The binder covered a sheet face of the target, the E3 ubiquitin-protein ligase TRIM7-like from Sauria, along with neighbouring loops and a helix near the N-terminus. On this surface, several arginines lay beside a nonpolar patch of tyrosine, alanine and leucine.

Target sequence: MNCGFGLRQATVSQLQSSHLKNGHKNVTLDPDTANPYLILSEDRKSVRDGEVRRRLPNNPERFDTHGDVLGCEGFTSGRHFWEVIVGREEGWGVGVARKSVKRKGDLGFDTTEGIWGLGKWDGGYKLCSPYEDPVPSEEPERIRVTLNCEGRRVSFYDADTAALLHADTAAPFSGETLQPYFYVSEKANLRLS

Starting minibinder, 63 residues: MRREKLRVYERDKEEFFDAFDDILDLLERRGYAVYRIEARRARPDDPDGRGYVFEAEVSRRER

The two are predicted to dock like this:
């Protein structure tokens, strides 16, 4: 008999009864962190790259090099999620970042910078270094980002199909506040839903 | 080291997302490594054929 061969099958109710729920967060974009080229909607729920640098202060929290912006709320505990309509265009990134993430100068799409993200550019989907880039079987139009602070995990799903695009496990959040993170360039337009 | 496959079904999408984190947290607390994770909508030819399915390859970490 081959004891290690085959599939184990179970329903959620068969494995355990869960009392924890991922909290849906109404994320809004923080205009004080937005790169000066970014255009945010009045409701702070969408962002796109503009052609003209806006006349904005060079305050310490503002990203000054690439089209980055953070969400307003930070998290230190719990399980949270938000969904982002990414559309079909390239030039976007979504995820979480440490509040301490570098604001001035080049910021790599790299977990050592304190970013855990999924994006699309150069003809493909990208994950923060050092993870291998995913090849989704279907092009997602809406991404669910899930943050599990205690579980040290950031997960990315196609929000419509529930397809798992990637899960960062054992992420070294180090008790630091984490904020929703967004990047846009080129023709992309992100909308929080 | 012996790898096992775990398969979990849930009909409700939001309950499925919650269960995903619950199961991964449980596996970590029990000392399992997770090597491959897949989540998707169930297909007609899956055992339940409805809802959402989570599949993982796991093994007990050596201590």

All structures and outcomes here were computed predictions, untested by experiment. Each mutant was made from the incumbent, the best design so far. Residues belong to the binder unless marked as the target's.

## Mutant 1: K13Y, F16R, D22E, Y52Q

K13 had hydrogen-bonded to the backbone of target A159, F16 and Y52 had rested on target A162, and D22 had met target S18 and R79. With these mutations, the binder was predicted to rank far below the starting design. It could not be placed reliably. Replacing both aromatic rings at target A162 may have hurt, but no mutation was isolated.

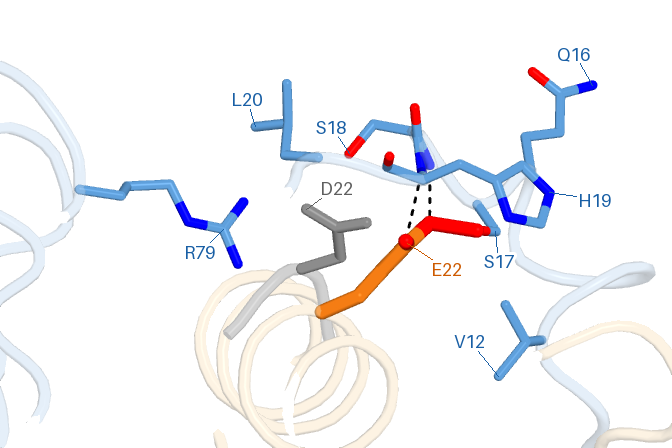
D22E near target S18 and R79, with the old side chain gray, the new one orange and target residues blue. Here and below, any dashes link polar atoms that lie close in one sampled model; only those that persist from model to model count as bonds in the text.

## Mutant 2: D21E

D21, in the helix, had touched target R79, hydrogen-bonded to target N22 and N148, and formed a salt bridge with target R153. Carrying D21E, the binder was predicted to bind more readily and became the incumbent. Glutamate retained target R79, N148 and R153 and reached target T146. Its extra methylene probably improved packing while preserving the charge that suited this basic site.

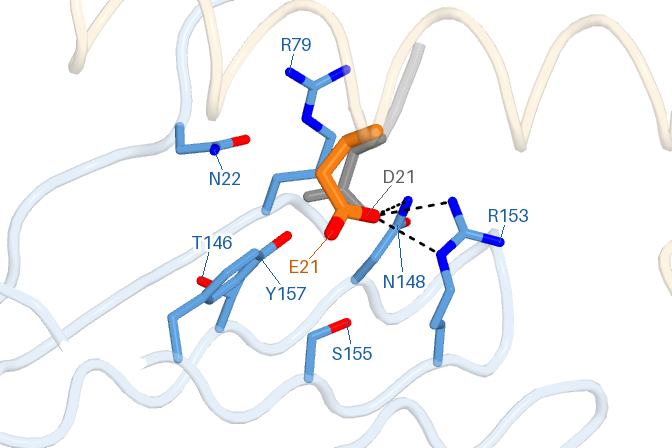
D21E among target R79, T146, N148 and R153.

## Mutant 3: D46N

D46 sat in a loop without lasting target contact. With D46N, the modelled association seemed to deteriorate. Asparagine found no steady partner either, so the contacts did not explain the loss.

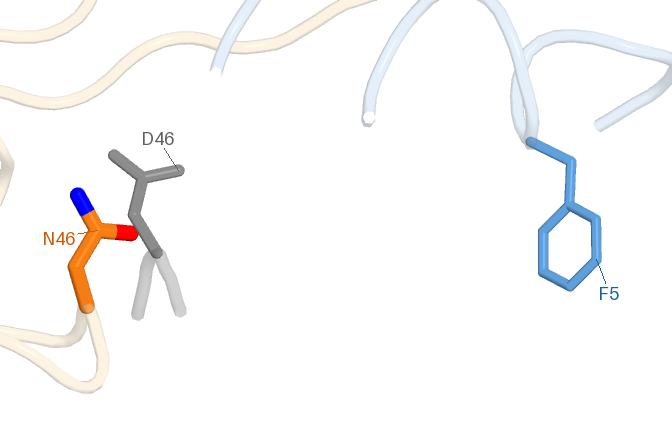
D46N with target F5.

## Mutant 4: D18E, E21F

D18 had formed a salt bridge with target K21 and hydrogen bonds with target N22 and R79, while E21 had engaged target N148 and R153. With both mutations, the binder likely ranked far below the incumbent. No dependable pose emerged. Phenylalanine could not supply glutamate's polar bonds, a plausible cause, though D18E may have contributed.

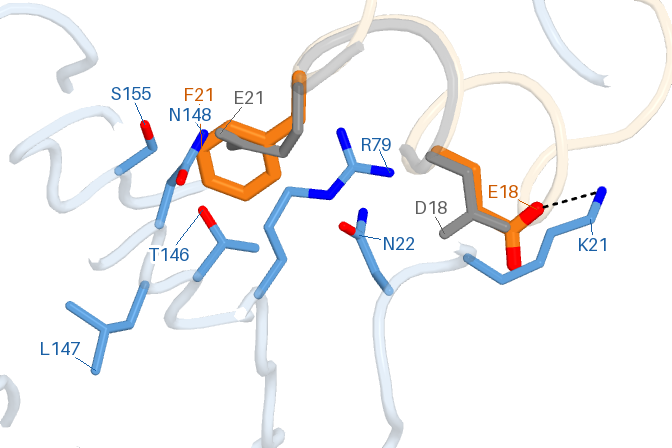
E21F and D18E near target K21, N22, R79 and N148.

## Mutant 5: E21I, Y52R

E21 had paired with target R153, and Y52, in the third strand, had leaned on target A162. This mutant was predicted to bind far less readily, and its placement was uncertain. Removing an acid and adding an arginine probably suited the basic surface poorly, although their effects could not be separated.

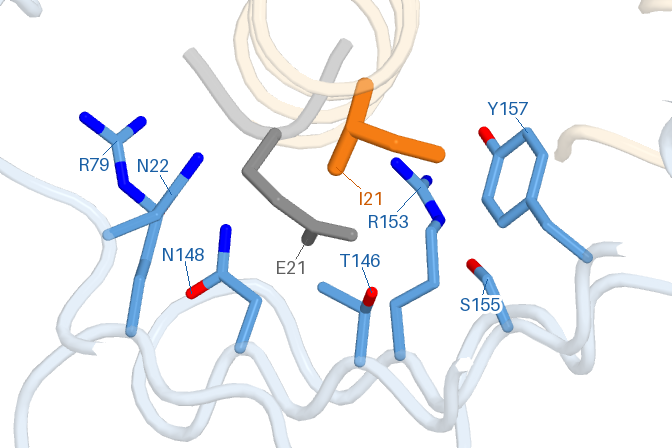
E21I among target R79, N148 and R153.

## Mutant 6: L6E, F16E

L6, in the first strand, had no regular partner, while F16 had covered target A162. With two new glutamates, the computed association seemed to deteriorate sharply. The binder shifted, E16 only grazed target A162, and F20 left target L164. A charge at the nonpolar patch was a likely cause, but E6 could not be excluded despite lacking steady contacts.

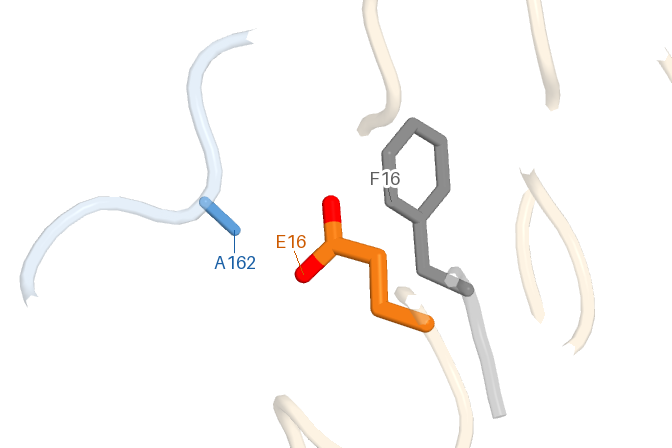
F16E beside target A162.

## Mutant 7: E10R, Y32F

E10, in the first strand, had touched target V12, and Y32, in the second, had no persistent contact. With these mutations, the binder likely ranked alongside the incumbent, which was retained. R10 brushed target L15, F32 met target L7, and D18 lost its salt bridge to target K21. These changes may have been minor or offsetting.

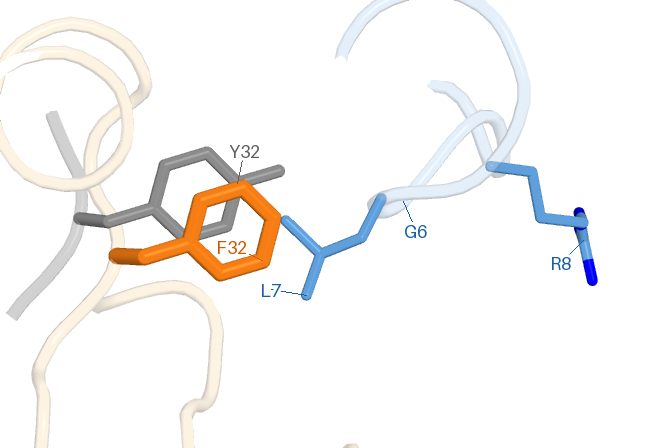
Y32F near target G6, L7 and R8.

## Mutant 8: E4D, K5F, A39F, Y52M

E4 had no steady contact, and K5 had skimmed target G6 to R8. A39 had shared a backbone hydrogen bond with target L164, and Y52 had touched target A162. The mutant was expected to bind much less readily. D4 paired with target R8, F5 met target L7, F39 spread over the nonpolar patch and M52 kept target A162, but D18 lost bonds to target K21 and R79. The bulk of F39 may have disturbed the helix's seating, though it was not tested alone.

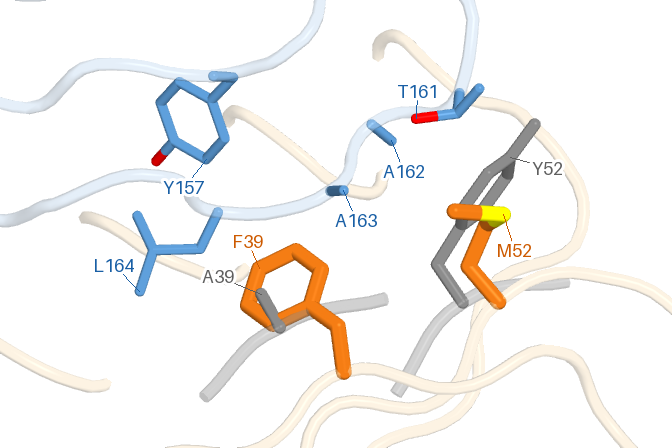
A39F and Y52M near target Y157, A162 and L164.

## Mutant 9: F17N, R41H

F17, in the helix, had lain against target R144, Y157 and A162, and R41 had bonded to the backbone of target D160. With these mutations, the predicted association deteriorated greatly, leaving no trustworthy pose. A small amide probably could not replace the ring's broad packing, although R41H may have shared the blame.

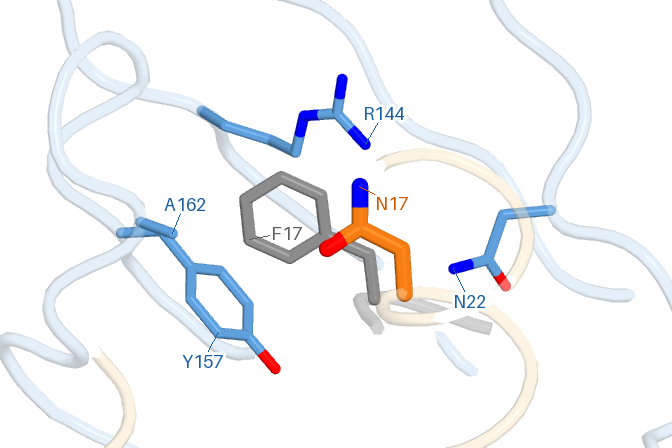
F17N among target R144, Y157 and A162.

## Mutant 10: E4R

E4, in the first strand, had no stable partner in the incumbent. With E4R, the binder likely ranked level with the incumbent, and the mutation was not kept. R4 approached the like charge of target R8 without evident cost, suggesting that charge mattered little here.

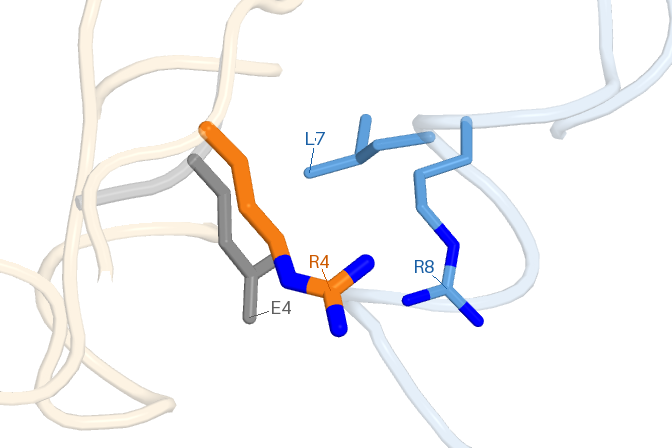
E4R near target L7 and R8.

## Mutant 11: R7K, L24I

R7 had made backbone hydrogen bonds with target R8 and A10, and L24 had rested on target R153. The mutant was predicted to bind as before, so the incumbent stayed. K7 only brushed target N2, while I24 kept target R153 and E28 gained a salt bridge to it. The lost backbone bonds were apparently dispensable or compensated.

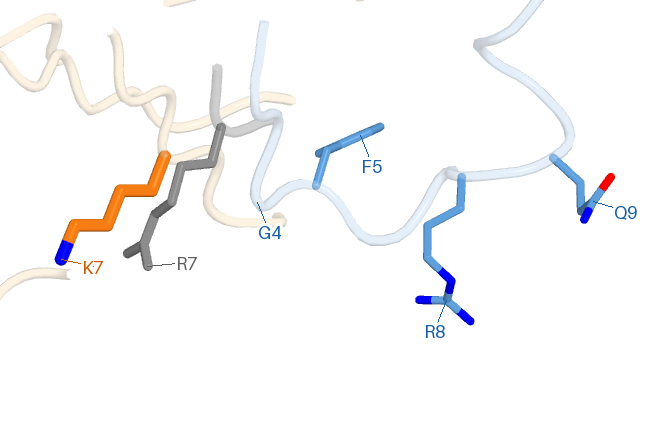
R7K near target F5, R8 and Q9.

## Mutant 12: L6Q

L6 had made no consistent target contact. With L6Q, the modelled association seemed to weaken. Glutamine touched target L7 and bonded to its backbone, but the binder moved and D18 lost its backbone bond to target R79. The new peripheral bond may have come at the expense of the helix's fit.

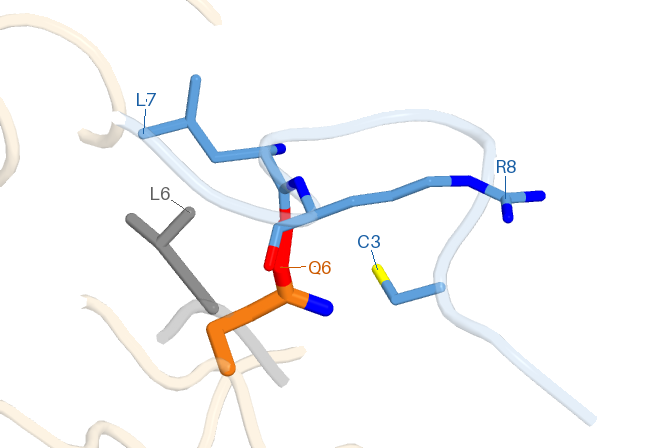
L6Q near target C3, L7 and R8.

## Mutant 13: A19L, E55I

Neither A19, in the helix, nor E55, in the third strand, had engaged the target steadily. With both mutations, the binder likely ranked above the incumbent, and it was carried forward. L19 reached L15 and Q16 of the target's helix, and E15 and D18 picked up target H19. The added packing was a plausible reason, but I55, still without a partner, might have helped indirectly, since isoleucine favors strands.

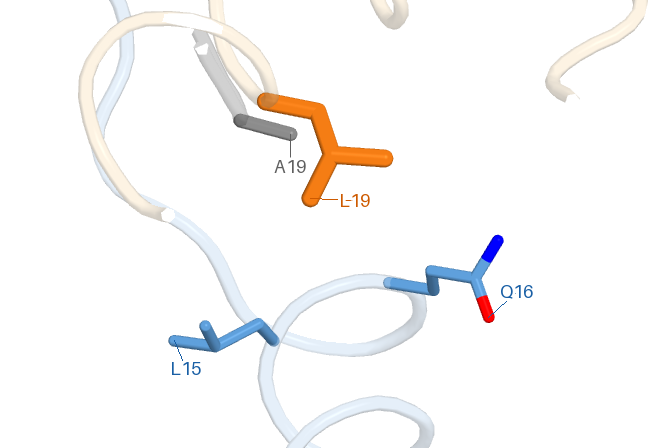
A19L beside target L15 and Q16.

## Mutant 14: F17L

The F17 ring had spanned target R144, Y157 and A162. Carrying F17L, the binder was predicted to bind less readily. Leucine kept the first two contacts but lost target A162 and a backbone bond to target N22. Hydrophobicity alone seemed insufficient without the ring's reach and flat face.

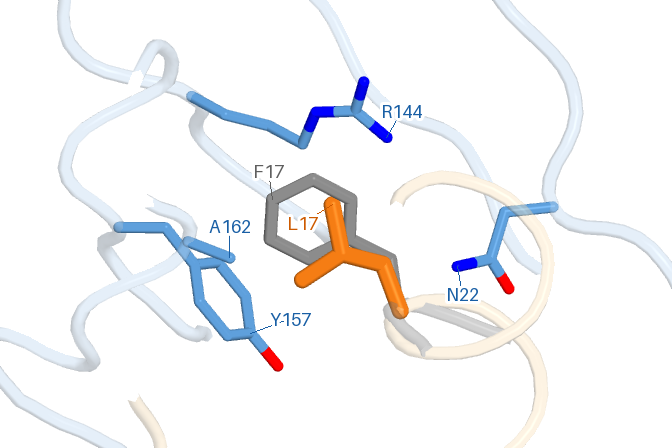
F17L among target N22, R144, Y157 and A162.

## Mutant 15: E4Q, E14D, F17R, L27Y

E4 had touched target F5, E14 had formed a salt bridge with target R144, F17 had lain against that same arginine, and L27 had grazed target L7. With these mutations, the computed association seemed to deteriorate severely, and the pose was unresolved. Repulsion between R17 and target R144 was a reasonable suspect, though not isolated.

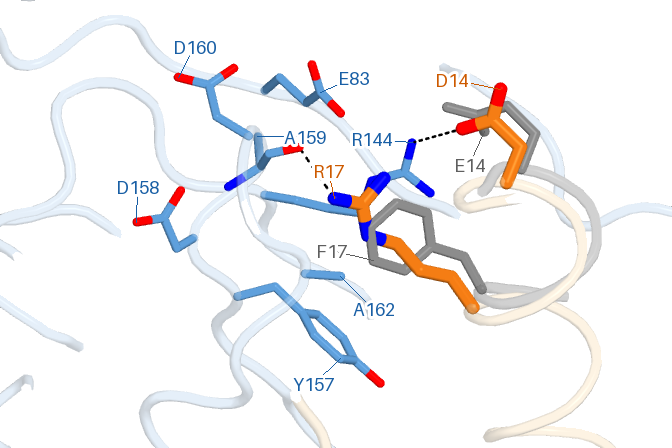
F17R and E14D near target E83, R144 and Y157.

## Mutant 16: L24W

L24 had contacted target R153 from the helix. With L24W, the binder likely ranked alongside the incumbent and did not replace it. Tryptophan also reached target A167 and T169, but L26 left target L15 and I37 left target L164. Gains and losses may have cancelled.

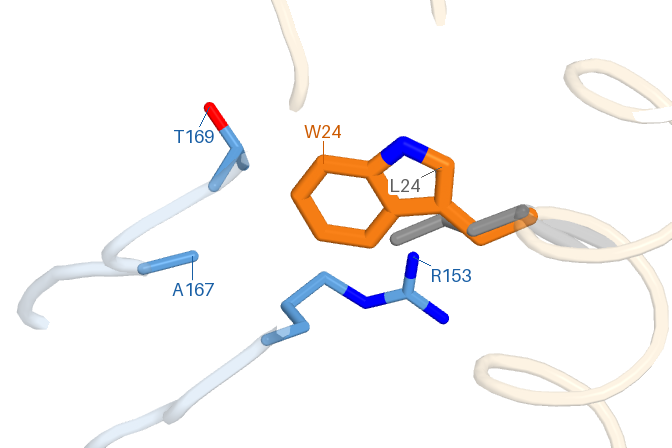
L24W near target R153, A167 and T169.

## Mutant 17: D22N, I23A, I37M, R41P

In the helix, D22 had paired with target R79 and touched target L15, H19 and L20, while I23 had skimmed target L15. In the second strand, I37 had met target L164, and R41 had met target D160 and T161. The mutant was predicted to bind more readily and became the incumbent.

N22 hydrogen-bonded to target S18, R79 and the L20 backbone, and D25 regained a salt bridge to target R79. A23 settled against target L15, while M37 and P41 kept target L164 and T161, respectively. The smaller alanine may have let the helices fit more closely, but credit belonged to the set as a whole.

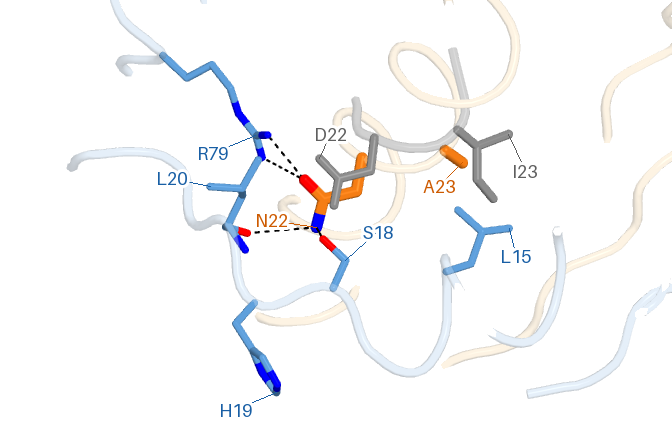
D22N and I23A near target L15, S18, L20 and R79.

## Mutant 18: F17R, F20V, L27H, Y52R

F17 had covered target R144, Y157 and A162, and F20 had covered target Y157 and L164. L27 had brushed target L7, and Y52 had rested on target T161 and A162. With these mutations, the predicted association deteriorated steeply, and no reliable complex emerged. Stripping the aromatic cover from the patch while adding positive charge was the probable cause.

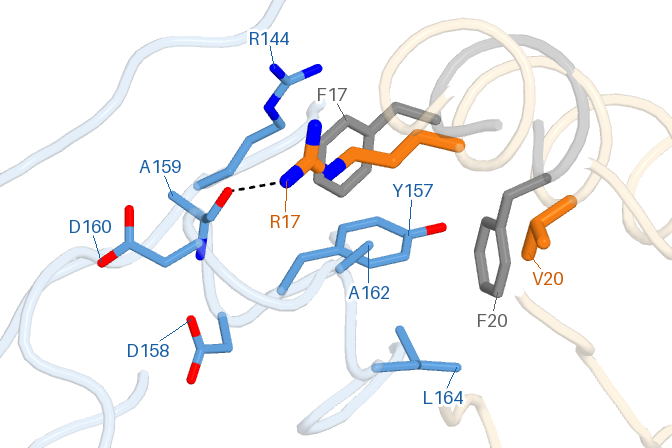
F17R and F20V near target R144, Y157, A162 and L164.

## The resulting design

Mutant 17 was the best overall and was predicted to rank far above the start, with a confidently modelled interface. It carried A19L, D21E, D22N, I23A, I37M, R41P and E55I.

Final sequence: MRREKLRVYERDKEEFFDLFENALDLLERRGYAVYRMEARPARPDDPDGRGYVFIAEVSRRER

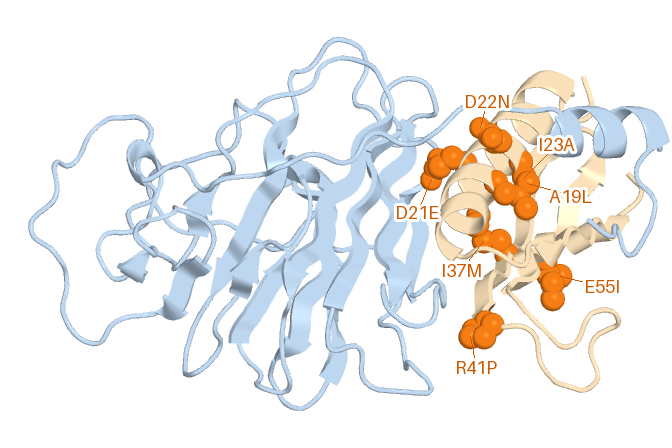
The final complex, with the target pale blue, the binder pale orange and side chains that differ from the start as orange spheres.

The predictions favored a helix that offered aromatic rings to the nonpolar patch and acids to the arginines. F16, F17 and F20, supported by Y52, covered target Y157, A162 and L164, and at position 17 even leucine fell short. Glutamate was preferred to aspartate at 21, with E14, D18, D25 and E28 completing the polar contacts around target R79, R144 and R153. L19, N22 and A23 fitted against the target's helix and adjoining loop, and the small A39 paired with the backbone of target L164, although these positions were tested only in combinations.

The predictions disfavored mutants that put charged or polar residues in place of the aromatic cluster, a hydrophobic residue at 21 or a bulky one at 39, again in combinations. L6Q and D46N showed that positions without steady contacts could still be costly to change, and L24W showed that wider local contact did not necessarily improve predicted binding.